The target was the (R)-specific enoyl-CoA hydratase from the Chryseobacterium group.

Target sequence: MILSLNQIFQHQFTVDSTVYEGFKEIFQDKNALHTNEEFAKKKGFAGKVMHGNILNGFISYFIGELLPTDEMMILSQSINFKNPVYLNDILEFEAIVIEQSEAVKVDLMKFKFVNSALKTVASGKIQIKELI

Starting nanobody, numbered sequentially along its chain: QVQLVESGGGLAQAGGSLRLSCAASGRTDTLTINAWFRQPPGKEREFVAAGLVYNGRTYYADSVKGRFTISRDNAKNTVYLQMNSLKPEDTAVYYCAATTWIDGRKAEDWQYWGQGTQVTVSS

Modelled complex:
């Protein structure tokens, strides 16, 4: 196994304007919650809310670029959105290997994204296959 | 297991300074964040400051921003709280805390605790 049980990964991600505009224009999710400040404020948010699935893009970057090897494949993942993310939020990402099956070369990781108030904005699990 | 031991508490005058220390021992290599909490007389334990181990990012309660500084000496596994411009309302038992998994500013979110050190600020 390339990964070890209880191995911890940490990375800082920012939802900057390049990420937001790129996600919006590529995937065409222009819902008023994400694009209209007045609409979002009327719904009780501080302003327009960033697309939750941007965080899945950050997870894709983590698995593809930040692991000790690029010989990995995502088998499954889950994500729960707990608190809103706003433009230019600086998020601390943390993941830990909580289970391993050496016989099939599979790792289970849990992860979360934490905002500047130390509140979890999203959490979940990632199951990966090591392609050795 | 991780053990945390605070030191450096005591009496100070308003406007004065104190430096608290928190020595960590045991399996400290798994810790990702260190914090200071305080418990004022008759109140619940409240967040003061935190510092991430891996990148040094710091967090402060609004009541202490600009006056208190959290820092870490990795070689000594020791975390500090430099407290300047002390006020009587800073009087509390100060606790060192640490965890392997960050989940908020509430005391219940933190895995390891010291026994506490008393800070008393007189007017």
């Amino acid at each position: 196994m390339i990964l070890s049980l209880n191995q911890i990964f940490q990375h800082q991600f920012t939802v900057d304007s390049t990420v937001y505009e790129g996600f919006k224009e590529i995937f065409q999710d222009k819902n008023a919650l994400h694009t209209n400040e007045e609409f979002a404020k009327k719904k009780g948010f501080a302003g327009k809310v960033m697309h939750g699935n941007i965080l899945n893009g950050f997870i894709s970057y983590f698995i593809g670029e930040l692991l000790p090897t690029d010989e990995m494949m995502i088998l499954s993942q889950s994500i729960n959105f707990k608190n809103p993310v706003y433009l230019n939020d600086i998020l601390e990402f943390e993941a830990i290997v909580i289970e391993q099956s050496e016989a099939v070369k599979v790792d289970l990781m849990k992860f979360k994204f934490v905002n500047s108030a130390l509140k979890t904005v999203a959490s979940g699990k990632i199951q990966i296959k090591e392609l050795i | 297991q991780v053990q945390l031991v605070e030191s450096g508490g005591g009496l100070a005058q308003a406007g004065g300074s104190l430096r608290l220390s928190c020595a960590a021992s045991g399996r400290t290599d798994t810790l990702t964040i260190n914090a200071w909490f305080r418990q004022p007389p008759g109140k619940e334990r409240e967040f003061v400051a935190a510092g991430l181990v891996y990148n040094g990012r710091t967090y402060y309660a609004d009541s202490v921003k600009g006056r208190f500084t959290i820092s870490r000496d990795n070689a000594k596994n020791t975390v500090y709280l430099q407290m300047n411009s002390l006020k009587p309302e800073d009087t509390a038992v100060y606790y060192c805390a640490a965890t392997t998994w960050i989940d908020g500013r509430k005391a219940e979110d933190w895995q390891y605790w010291g026994q506490g050190t008393q800070v008393t600020v007189s007017s």

Every structure and binding effect here was computed, and none was measured.

## Positions 50, 52 and 104

With A50Y+L52M+G104S, the modelled interface deteriorated sharply relative to the parent, here the starting nanobody. Binder L52 had rested against target E92, while A50 and G104 had only grazed target L118. The variant could not be placed reliably. Larger side chains may have crowded L118, but no single replacement could be blamed.

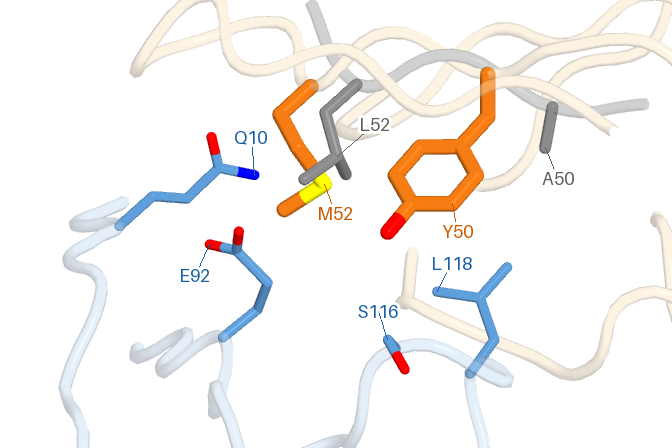
L52M+A50Y, with old side chains in gray, new ones in orange, and target Q10, E92, S116 and L118 in blue. Dashes in these pictures mark polar contacts in a single prediction; some don't hold up in repeat predictions, and the text doesn't count them.

## Three replacements in CDR2

L52F+Y54T+Y59F also made the modelled interface much worse, leaving no dependable pose. Binder Y54 had touched target Q10 and hydrogen-bonded to E92, a reach that threonine probably lacked. The other replacements put a ring where leucine had met target E92 and removed a hydroxyl near target S116 and L118.

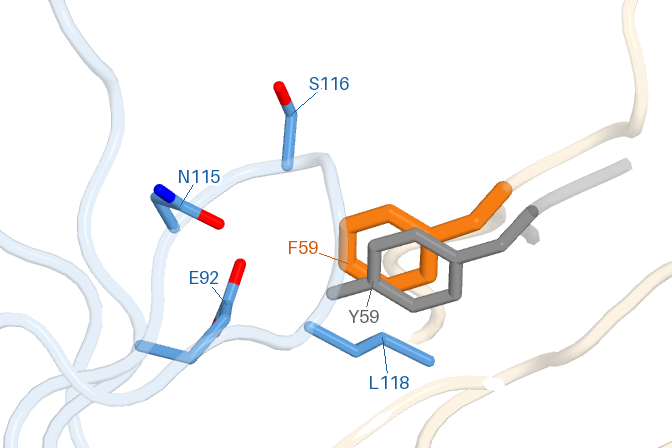
Y59F beside target E92, N115, S116 and L118.

## Two aromatic residues

The modelled interface deteriorated badly under Y54A+W101Q. Binder W101, in CDR3, had lain across target strand residues E94, A95, I96, K110, F111 and K112. Glutamine offered no comparable flat surface, and alanine could not keep Y54's hydrogen bond to target E92. Either loss might explain why no convincing complex emerged.

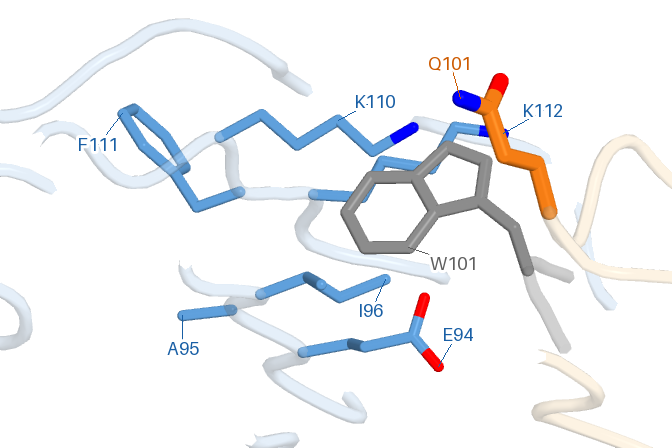
W101Q with target E94 to I96 and K110 to K112.

## Positions 101 and 103

W101F+D103A improved the modelled interface and became the parent. Binder F101 covered the same target residues as tryptophan, so a smaller ring apparently sufficed. A103, like the aspartate before it, only brushed target K112, and now also L118.

Elsewhere, binder T32 gained a hydrogen bond to target E94, and binder R57 and I102 settled against target S116 and K112, respectively. Binder Y54 stopped packing against target E92 but kept its hydrogen bond. The contributions of the two replacements could not be separated.

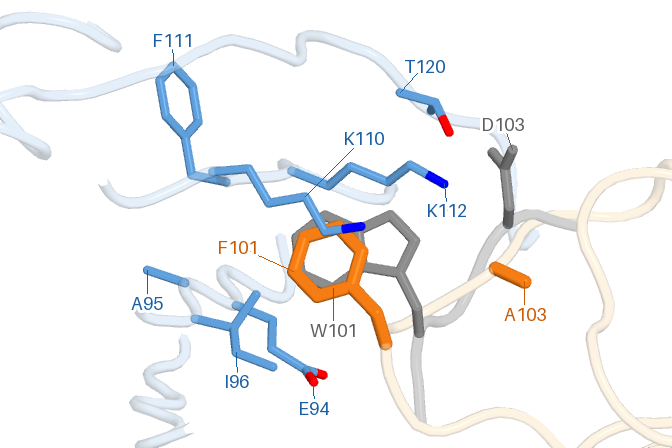
W101F+D103A among target residues including E94, I96, K110, K112 and T120.

## Positions 32 and 50

T32V+A50W caused a steep deterioration of the modelled interface, and the nanobody's placement became uncertain. Valine resembled threonine in shape but lacked the hydroxyl suited to bonding with target E94. Tryptophan, like tyrosine earlier, may have been too bulky where binder A50 had skimmed target L118.

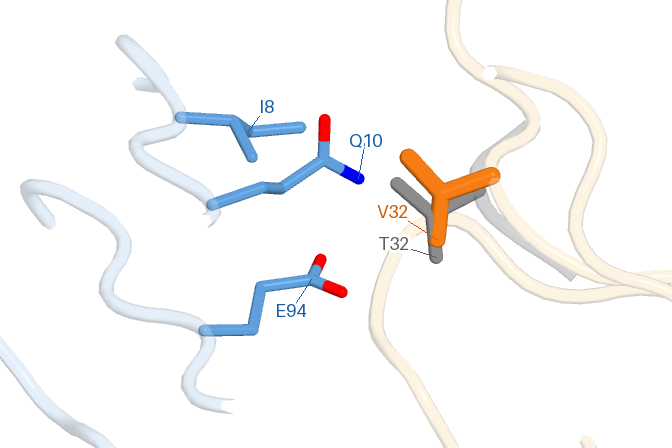
T32V, overlaid on the parent's pose, near target I8, Q10 and E94.

## Positions 54 and 57

Next came Y54H+R57Y, and the modelled interface fared far worse. Binder R57 had formed a salt bridge with target E92 and a hydrogen bond to the backbone of target I90. Tyrosine could not supply that positive charge, while histidine may have fallen short of Y54's bond to the same glutamate. No trustworthy pose was available to check this.

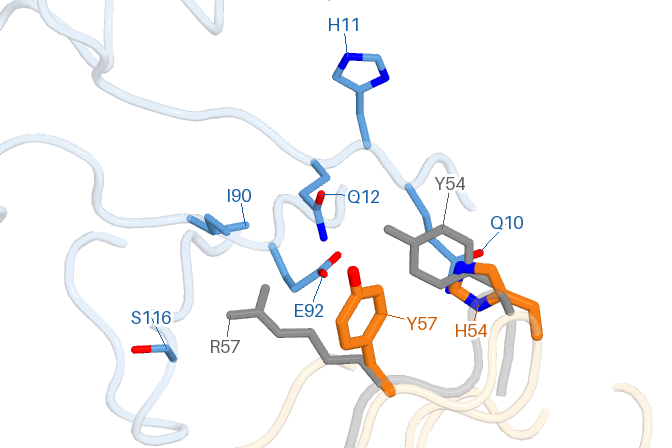
R57Y+Y54H in the parent's pose, with target Q10, H11, Q12, I90, E92 and S116.

## Positions 57 and 59

For R57K+Y59P, the modelled interface deteriorated severely, with no clear binding arrangement. Lysine kept the charge facing target E92, though not arginine's broad hydrogen-bonding group. Proline removed the ring lying against target S116 and L118 and may have distorted the binder's backbone, so lysine's own effect remained unknown.

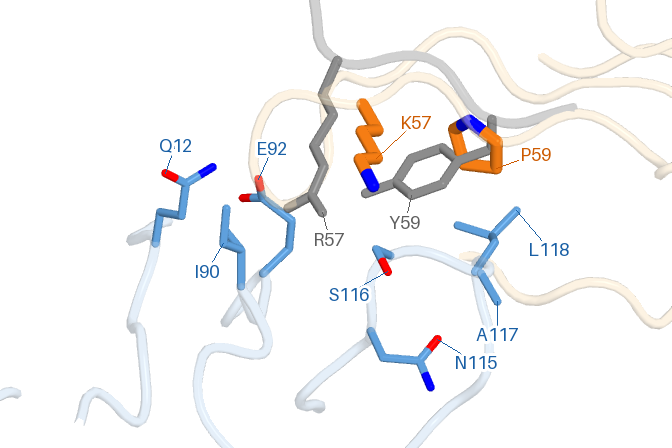
R57K+Y59P superimposed on the parent's pose, near target I90, E92, S116 and L118.

## Positions 33 and 100

I33K+T100W worsened the modelled interface greatly. Both binder positions had made only glancing contact. Now K33 formed a salt bridge with target E94, W100 lay against target N6, I8 and I96, and binder D109 paired with target K112.

However, binder T32 lost its packing against target I8 and E94, along with its hydrogen bond to E94. That displacement may have outweighed the additions: new contacts alone did not guarantee a better prediction.

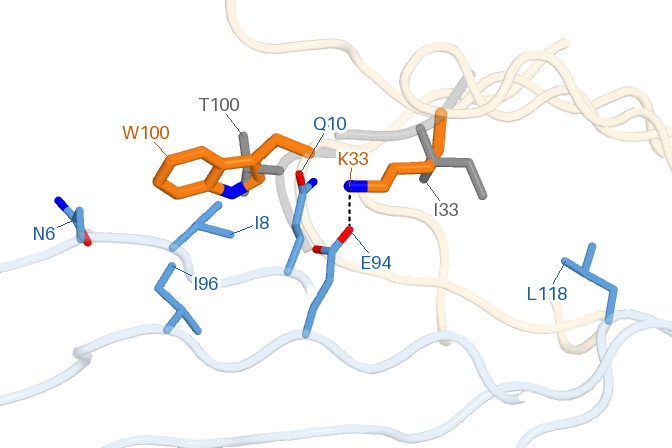
T100W+I33K with target N6, I8, Q10, E94, I96 and L118.

## Positions 55 and 102

A large deterioration of the modelled interface followed N55Q+I102Y. Binder N55 had hydrogen-bonded to target E92, and binder I102 had nestled against target E94, K112 and V114, its backbone bonding to K112. The variant found no reliable fit, perhaps because the longer amide or the larger ring upset this spacing.

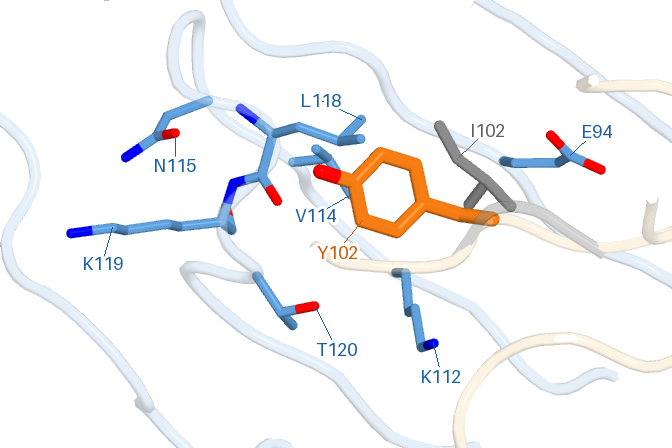
I102Y laid onto the parent's pose, near target E94, K112, V114 and L118.

## Aspartate and tyrosine in CDR3

F101D+A103Y left the modelled interface far poorer, without a credible pose. Aspartate put a negative charge near target E94, where binder F101 had covered the strands. A ring two positions along, where alanine had hardly met the target, evidently did not compensate and may have added crowding.

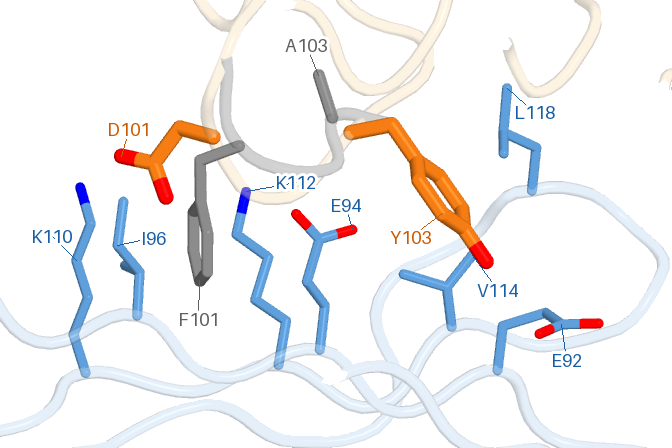
F101D+A103Y in the parent's pose, with target residues including E94, I96, K112 and L118.

## Positions 54, 100 and 102

With Y54W+T100S+I102L, the modelled interface improved, and all three replacements were carried forward. Binder L102 kept isoleucine's contacts, reached target E92 and added a backbone hydrogen bond to target E94. Leucine, branching farther from the backbone, may have let the loop sit closer, although it was never tested alone.

Binder S100 stayed peripheral, and binder D109 gained a salt bridge with target K112. In CDR2, W54 touched target Q10 and H11 but gave up the hydrogen bond to E92, while binder R57 lost its bond to the backbone of target I90.

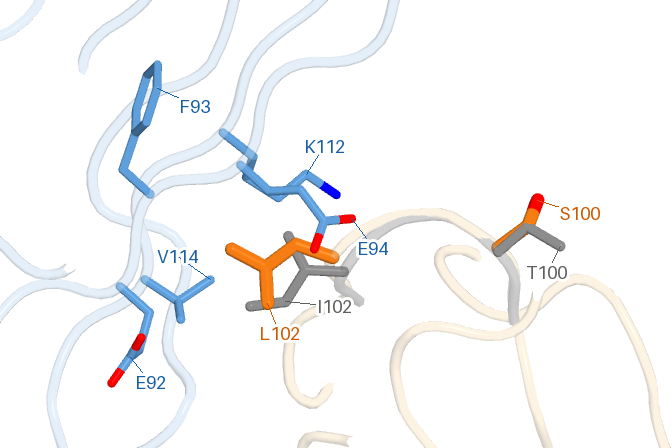
I102L+T100S beside target E92, F93, E94, K112 and V114.

## Positions 52 and 57

L52A+R57H made the modelled interface deteriorate markedly. Binder L52 and R57 had both engaged target E92, one by packing and the other by charge. Neither shorter side chain held a consistent target contact. Binder T32 also lost target E94, and binder W54 lost target Q10, suggesting that the nanobody had shifted more widely.

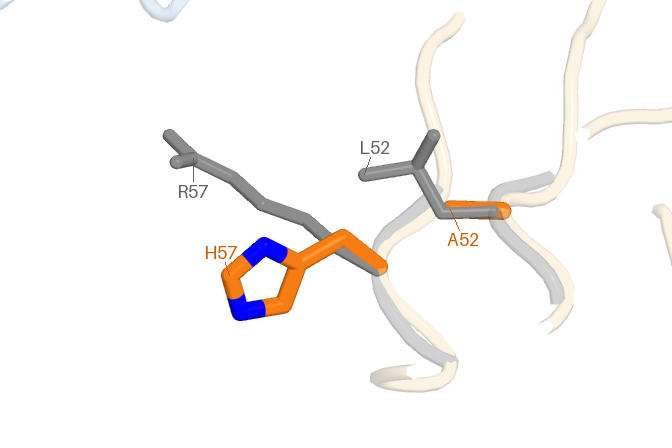
R57H+L52A, with the parent laid onto the variant's pose and no target residue drawn.

## Positions 101 and 102

After F101L+L102D, the modelled interface was much worse and the pose unresolved. Leucine at binder position 101 kept hydrophobicity but lost the flat ring. Aspartate at 102 brought a negative charge to a site bordered by target E92 and E94, making repulsion a plausible contributor.

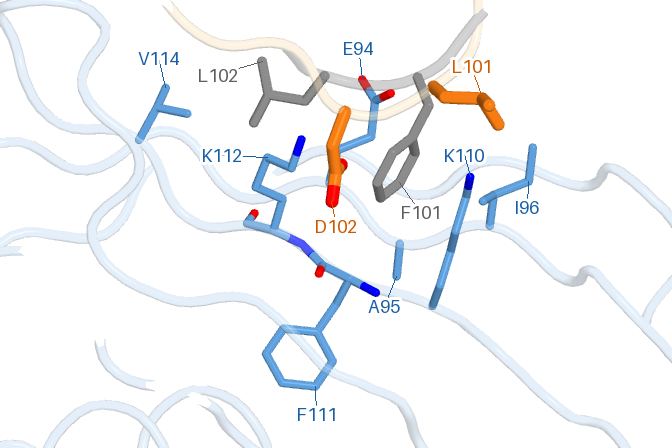
F101L+L102D overlaid on the parent's pose, near target E94, I96, K112 and V114.

## Positions 54 and 109

W54Y+D109E brought an improvement in the modelled interface and gave the new parent. The restored binder Y54 traded contact with target H11 for its hydrogen bond to E92, and binder R57 regained its bond to the backbone of target I90.

Binder E109 kept the salt bridge with target K112 and added a hydrogen bond to target T120, presumably through its longer reach. Either replacement could have driven the gain, which came despite binder F101 no longer packing against target A95.

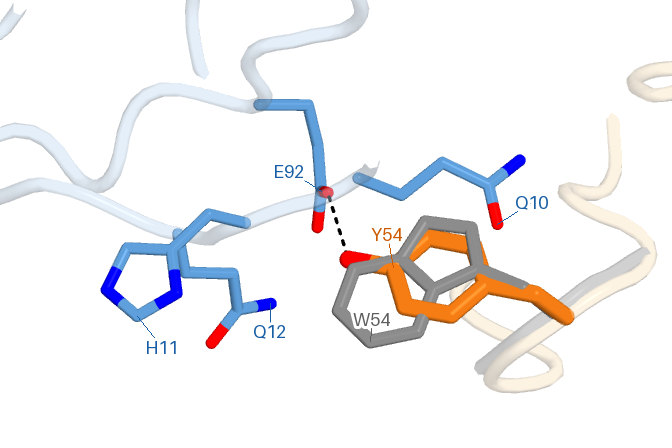
W54Y with target Q10, H11, Q12 and E92.

## Two leucines in CDR2

Under Y54L+Y59L, the modelled interface deteriorated strongly. The leucines still met target Q10, S116 and L118, but binder positions 54 and 55 lost their hydrogen bonds to target E92, and binder R57 lost its bond to target I90. Hydrophobic contact apparently could not replace that polar network.

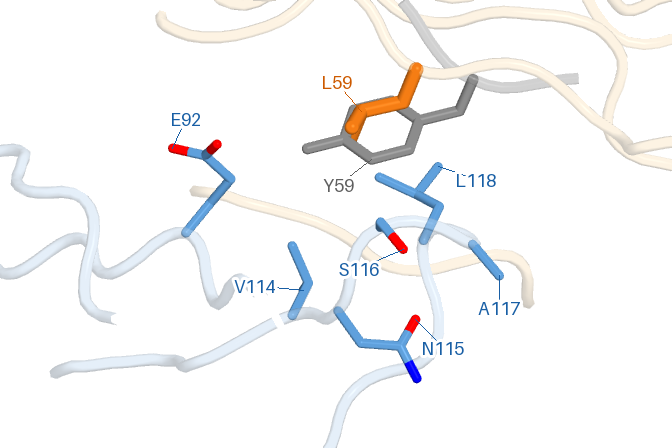
Y59L near target E92 and V114 to L118.

## The resulting design

The best design carried T100S+W101F+I102L+D103A+D109E, all in CDR3. Its interface was confidently modelled and far better than the starting one.

Final sequence: QVQLVESGGGLAQAGGSLRLSCAASGRTDTLTINAWFRQPPGKEREFVAAGLVYNGRTYYADSVKGRFTISRDNAKNTVYLQMNSLKPEDTAVYYCAATSFLAGRKAEEWQYWGQGTQVTVSS

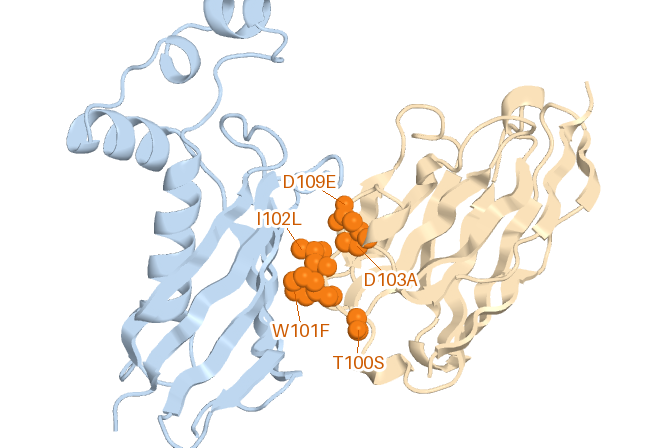
The final complex, with the target in pale blue, the binder in pale orange, and side chains differing from the start as orange spheres.

## What the target favored

Around target E92, the predictions favored hydrogen-bond donors and a positive charge, supplied by binder Y54, N55 and R57, with L52 packed alongside. Across the target strands bearing E94 and K112, they favored an aromatic ring at binder position 101 and an aliphatic residue at 102 whose backbone could hydrogen-bond to the target.

At the margins, the preferred design paired binder T32 with target E94, and an acidic binder E109 with target K112 and T120. Binder I33, F47, Y59 and R105 surrounded target L118.

The predictions disfavored variants with bulk at binder positions 50 or 100, negative charge at 101 or 102, or weakened polar contacts to target E92. Because replacements always came in combination, each of these preferences remained an inference.